Varying a minibinder against Glossina acylphosphatase

The starting design was a 94-residue minibinder that laid its fourth and fifth helices against a helix and neighboring loops of acylphosphatase from Glossina. All structures and binding effects described here were computed by a prediction model, not measured in a lab.

Target sequence: MGTRQLYACDFEVFGKVQRVFFRKYTANKAKDLGLHGWCKNTSEGSVKGQMEGTQQELNEMKYWLQHRGSPKSRIDGVNFSDMIPTNMYTLKSFEIRK

Starting binder: SEEGFEIFLSEALKLLSRGSLAELVKNFEENPEAVKDIVEEAARKLGLPEKEVFEQMESLAYLLEFLEEEHGRKPTPEEIREHVREAYEDLVEN

Computed backbone of the complex, before any changes:
């Protein structure tokens, strides 16, 4: 592998993250960084998903999910999985799931 | 329901017709009386709490302003309909 290594990372964001377009802002930020993945609302009121990208792209997204979010959101916490090395993107883009 | 969505869309379009997205966001932040009539009517027609309708229309306004700035152009009618549908679906889901 050249100088570019991809990783996959799962996440779940807790707080006031539904009814505030959190998924749309997440998808927009992810696309700006070049991340692939998906996110969805859970029945428990959180937003969960998966993201794929370089370590730098994922670290930038982790920061955004922990400290920024959508304008009317309140982020109470975020769980991240370990970053798992991968050879390729498994999704074509970053998508919002129902 | 599709009927509920069309009601919400009709009221949201009234908000969007009143001025720029920046002015709409400012009204939600600083002058809620300027949007009160539309929020109250939407809430009445949908049978939903005014506070929830207000917050959802506010979130929609923020999103549309953000996308306008990000894309450098106004959202198309189709884009508006898509975002309004998501706002409505989120509003009626518990």
């Amino acid at each position: 592998m050249g100088t570019r290594q991809l990783y996959a990372c799962d996440f779940e964001v807790f707080g006031k993250v539904q009814r505030v377009f959190f998924r749309k802002y997440t998808a927009n930020k992810a696309k700006d960084l070049g991340l692939h993945g998906w996110c969805k609302n859970t029945s428990e009121g959180s937003v969960k998903g998966q993201m794929e990208g370089t370590q730098q792209e994922l670290n930038e997204m982790k920061y955004w999910l922990q400290h920024r979010g959508s304008p009317k959101s309140r982020i109470d916490g975020v769980n991240f999985s370990d970053m798992i090395p991968t050879n390729m993107y498994t999704l074509k883009s970053f998508e919002i799931r129902k | 329901s599709e009927e509920g969505f069309e009601i919400f869309l009709s009221e949201a379009l009234k908000l969007l017709s009143r001025g720029s997205l920046a002015e709409l966001v400012k009204n939600f932040e600083e002058n809620p009386e300027a949007v009160k009539d539309i929020v109250e009517e939407a809430a009445r027609k949908l049978g939903l709490p005014e506070k929830e309708v207000f917050e959802q229309m506010e979130s929609l306004a923020y999103l549309l302003e953000f996308l306008e700035e990000e894309h450098g152009r106004k959202p198309t009618p189709e884009e508006i309909r898509e975002h309004v549908r998501e706002a409505y679906e989120d509003l009626v889901e518990n």

At the center, binder residues including L63 and F66 covered the target's F21, K24, Y25 and N28. Around them, acidic binder side chains formed salt bridges with the target's positively charged R19, R23, K24, K72 and K98. Each design was made from, and compared with, the running best, initially this starting sequence.

The first design carried L63Y in helix 4. The leucine had rested against target F21, K24 and Y25, its backbone hydrogen bonding to Y25. Predicted affinity rose, and this became the running best. Tyrosine kept those neighbors and traded the backbone bond for a hydrogen bond to target N28. Its broad ring probably suited the aromatic patch.

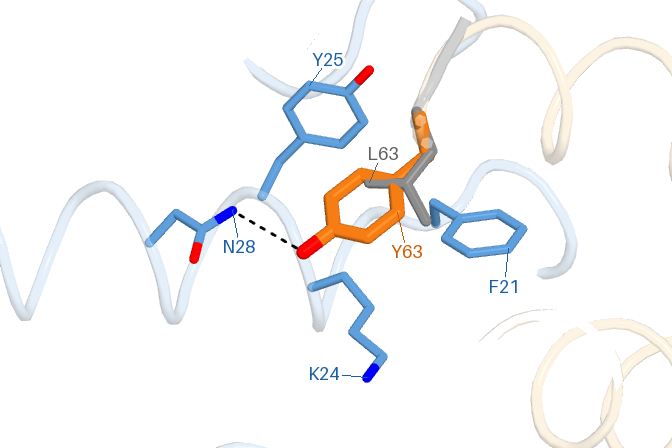
L63Y beside target F21, K24, Y25 and N28, with the old side chain gray, the new one orange and target residues blue. The close-ups each come from a single predicted structure, whose polar contacts are dashed; the text goes by what most predictions agree on, which may be fewer bonds.

Next came E58L, at a helix 4 glutamate that formed a salt bridge with target K72. The mutation was expected to hurt and was dropped. Leucine only grazed the lysine, and binder Y62 lost contact with target P71. This spot apparently favored a negative charge over a greasy side chain.

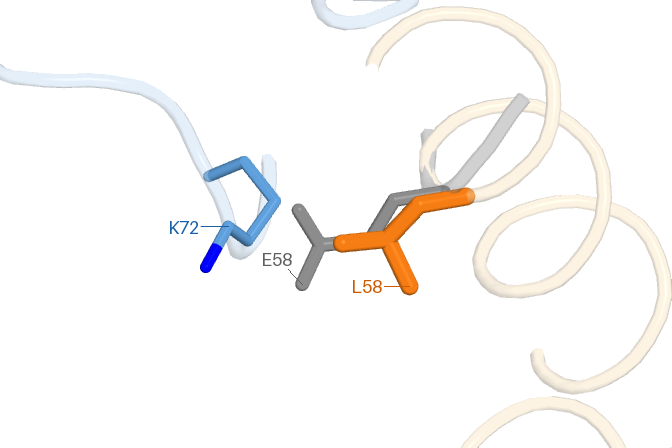
E58L beside target K72.

E52Y+H83Y changed a helix 4 glutamate paired with target R19 and a helix 5 histidine hydrogen bonded to target K24. Predicted affinity fell sharply, and neither was kept. The tyrosines leaned on the same partners without the salt bridge or hydrogen bond, likely a poor exchange beside charged residues, though the blame could not be divided.

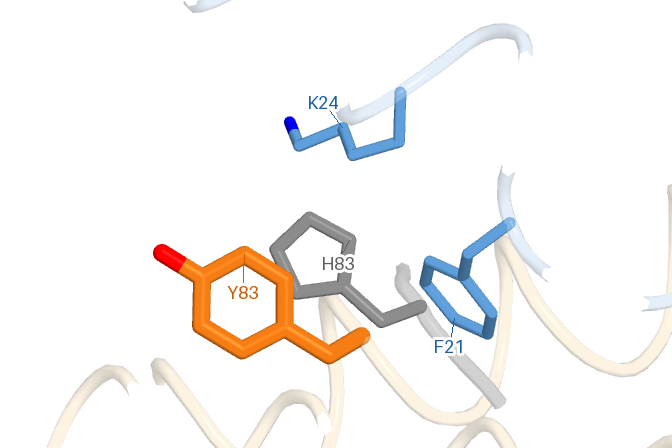
H83Y near target F21 and K24.

Q56V+Y63L replaced a helix 4 glutamine lying against target R19 and returned the central tyrosine, bonded to target N28, to leucine. Predicted affinity fell, so the running best stood. Valine made no lasting contact, and leucine gave up the N28 bond. This agreed with the earlier preference for tyrosine but left valine's own effect unknown.

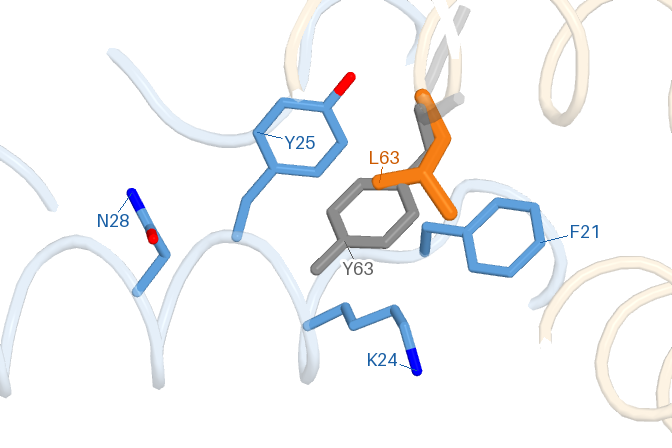
Y63L among target F21, K24, Y25 and N28.

E93N altered a residue in the binder's terminal loop that only brushed target N41. Predicted affinity was about unchanged, and the glutamate stayed. Asparagine found no consistent partner, suggesting that little depended on this position.

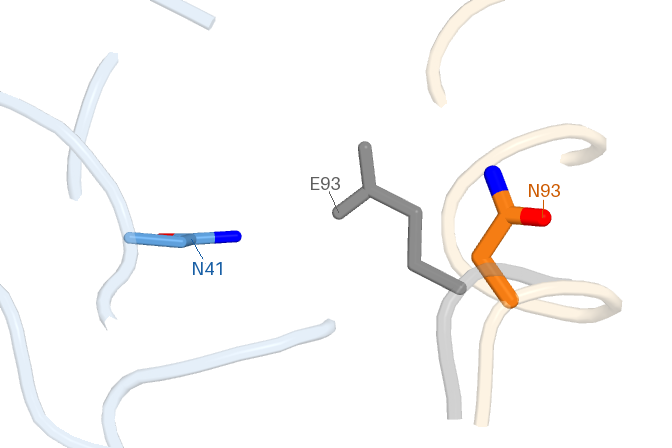
E93N near target N41.

Y63I put isoleucine where tyrosine met target F21, K24, Y25 and N28. It was expected to hurt badly and was set aside. The binder could not be placed reliably on the target, so there were no new contacts to explain the result.

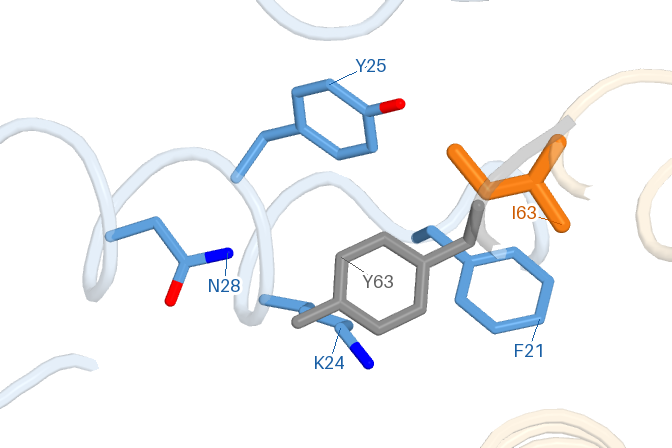
Y63I with target F21, K24, Y25 and N28.

E70K+H83N changed a helix 4 glutamate close to target D32, along with the histidine bonded to target K24. Predicted affinity rose sharply, and both joined the running best. The new lysine formed a salt bridge with D32 and a hydrogen bond to target N28, while asparagine kept a bond to K24 and touched target F21. Turning repulsion into attraction was a plausible cause, but neither mutation was tried alone.

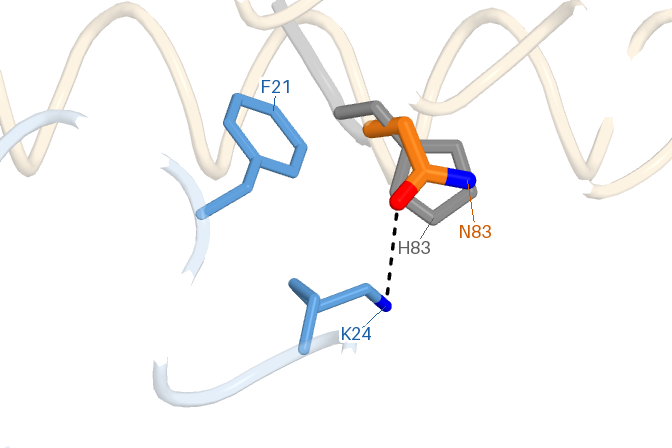
H83N beside target F21 and K24.

F66M replaced the helix 4 phenylalanine that sat against target Y25 and N28. A large fall in predicted affinity followed, and phenylalanine stayed. Methionine scarcely reached Y25, and binder Y62 lost its backbone bond to that residue. A flexible chain seemed a poor substitute for a flat ring.

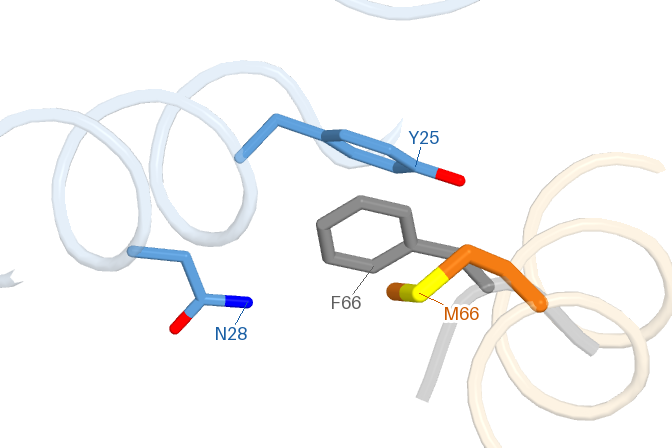
F66M beside target Y25 and N28.

S59N lengthened a helix 4 serine that touched target V20 and F21. The mutation was expected to help and entered the running best. Asparagine stayed against F21 and hydrogen bonded to the backbone of target R19, as binder Q56 now did too. This grip on the target's loop probably outweighed losses nearby, including binder L60's contact with F21.

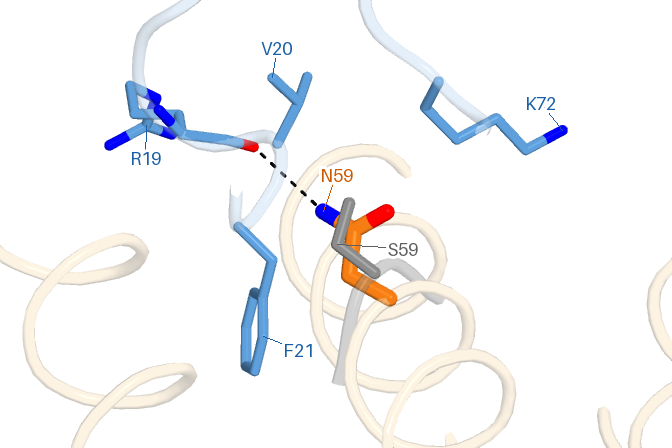
S59N with target R19, V20, F21 and K72.

F66H put histidine in place of the phenylalanine covering target Y25 and N28. Predicted affinity fell steeply, and the design was discarded. Histidine still met Y25 but no longer N28, and binder Q56 lost its bond to target R19. The smaller, more polar ring likely covered this surface less well.

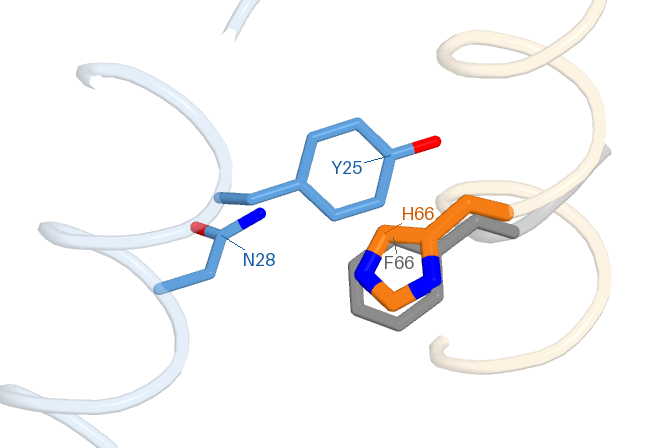
F66H beside target Y25 and N28.

F66V+L67F changed the same phenylalanine and the adjacent leucine, which skimmed target N28. The pair was expected to hurt greatly and was not kept. Valine hardly met target Y25, and the new phenylalanine had no stable contact. A ring one position along apparently could not stand in for the original, even with new hydrogen bonds elsewhere.

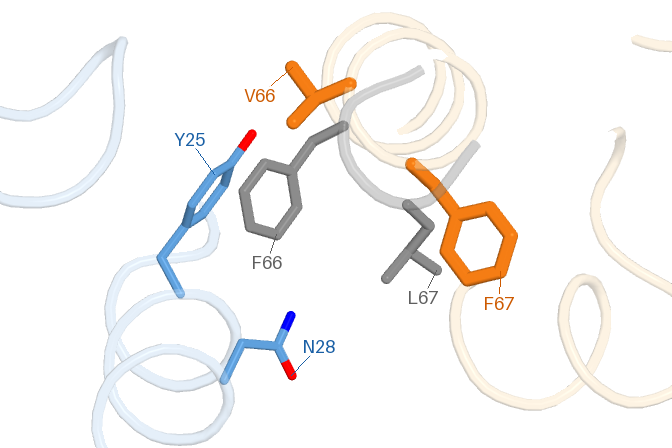
F66V+L67F near target Y25 and N28.

Y63V replaced the tyrosine, which by now lay against target F21, K24 and Y25 without bonding to N28. Predicted affinity fell, and tyrosine remained. Valine reached the same residues, but binder E52 and Q56 lost their links to target R19, and binder K70 its hydrogen bond to N28. The smaller side chain may have changed how the helix sat.

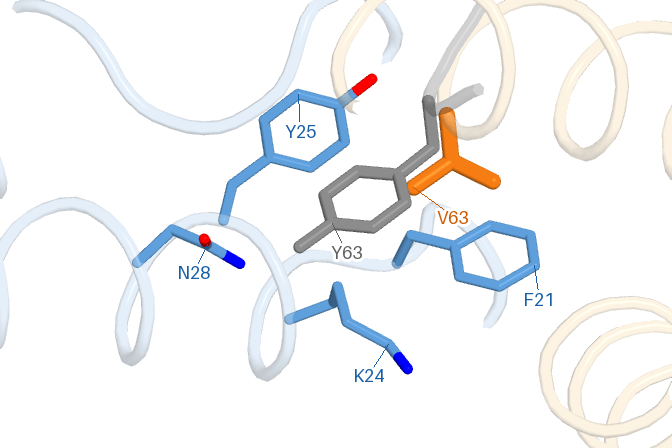
Y63V among target F21, K24, Y25 and N28.

N59E+F66S changed the asparagine bonded to target R19's backbone and the phenylalanine over target Y25 and N28. Predicted affinity fell a long way, leaving the running best in place. Glutamate lost the bond and lay against target V20 and K72, while serine made only glancing contact with Y25. Losing the ring fit the other results at position 66, although either mutation could have contributed.

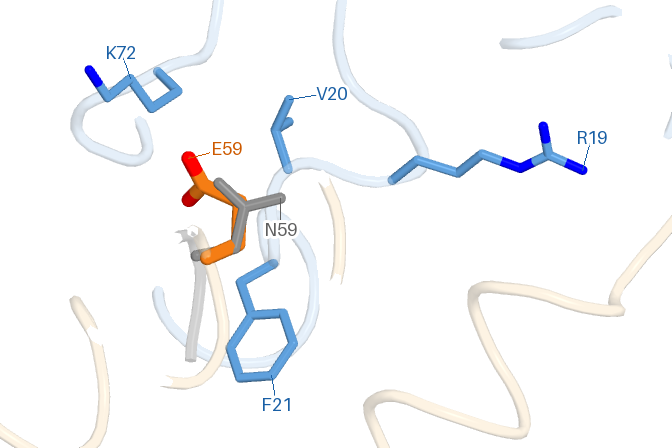
N59E with target R19, V20, F21 and K72.

N83D placed a charge where the helix 5 asparagine hydrogen bonded to target K24. Predicted affinity held about level, and asparagine was retained. Aspartate formed a salt bridge with K24, so either small polar residue seemed to satisfy the lysine.

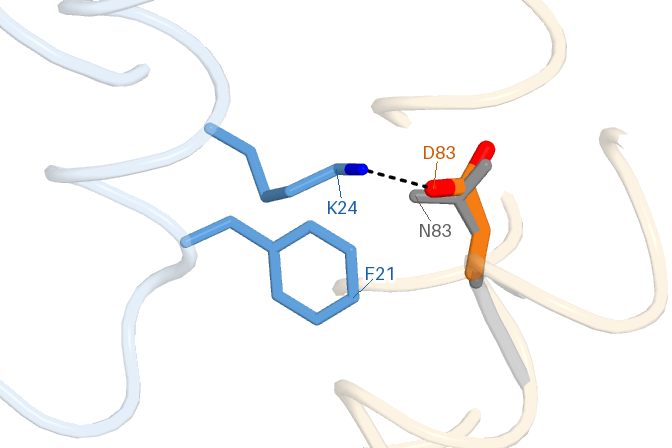
N83D beside target F21 and K24.

E86D shortened a helix 5 glutamate that lay across target F21 and K24 and paired with target R23 and K98. This was expected to hurt and was dropped. Aspartate engaged only K24, which lost its salt bridge to binder E82. With the charge unchanged, reach was the likely difference.

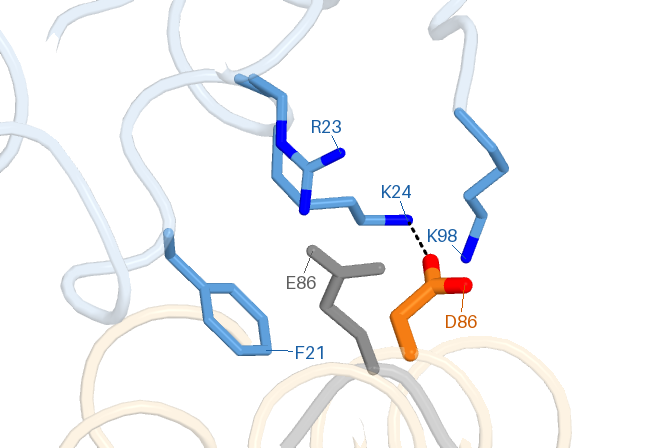
E86D among target F21, R23, K24 and K98.

L60W+E89D changed a helix 4 leucine at the fringe of target F21 and a helix 5 glutamate paired with target K98. Predicted affinity hardly moved, and neither was adopted. Tryptophan remained marginal to F21, and aspartate lost the salt bridge. Both positions seemed tolerant, unless opposing effects canceled.

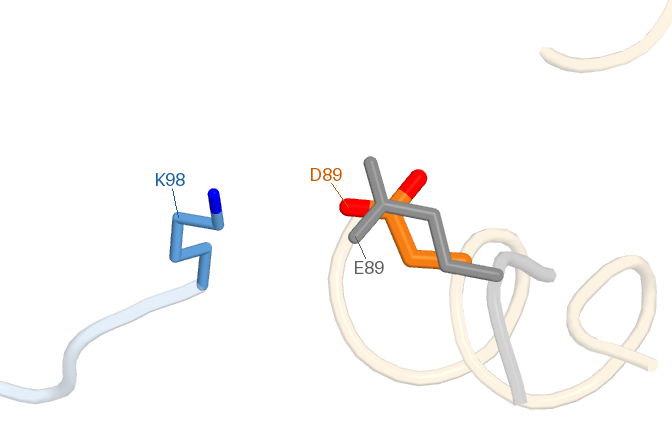
E89D near target K98.

Y63F removed the hydroxyl from the ring nestled against target F21, K24 and Y25. It was expected to make little difference, and tyrosine stayed. Phenylalanine kept the same neighbors, suggesting that the ring mattered more than its hydroxyl in this design.

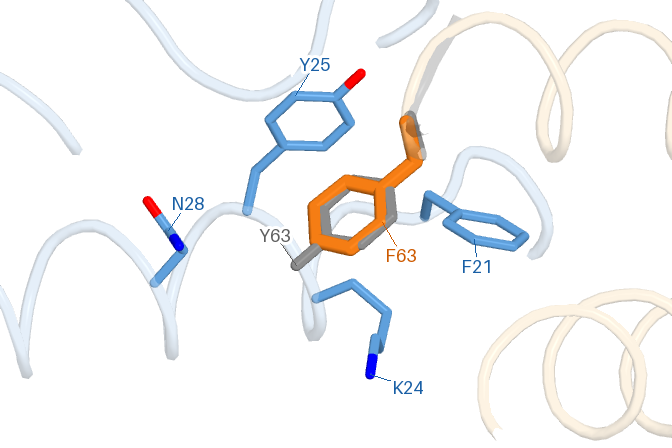
Y63F among target F21, K24, Y25 and N28.

The best design overall carried S59N+L63Y+E70K+H83N, with a confidently modeled interface and a predicted affinity far above that of the start.

Final binder: SEEGFEIFLSEALKLLSRGSLAELVKNFEENPEAVKDIVEEAARKLGLPEKEVFEQMENLAYYLEFLEEKHGRKPTPEEIRENVREAYEDLVEN

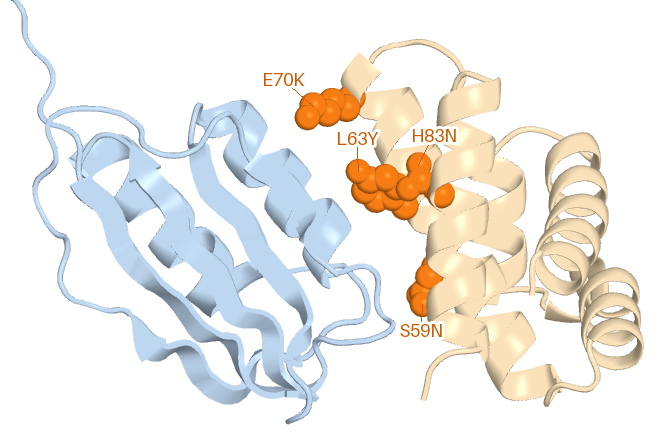
The final complex, with the target pale blue, the binder pale orange and the side chains changed by S59N+L63Y+E70K+H83N as orange spheres.

For this target, the predictions favored an aromatic center on the binder's fourth helix: tyrosine or phenylalanine at 63 against target F21, K24 and Y25, and phenylalanine at 66 over Y25 and N28. Around that center, they favored asparagine at binder position 59 to bond with target R19's backbone, glutamate at 58 for target K72, and the full length of glutamate at 86 to reach target R23 and K98. Lysine at binder position 70, opposite target D32, did well together with asparagine or aspartate at 83, facing target K24.

They argued against aliphatic side chains at binder position 63, every replacement tried at 66, and trading the polar contacts at 58, or at 52 and 83 together, for hydrophobic bulk. Binder positions 60, 89 and 93 appeared to matter less.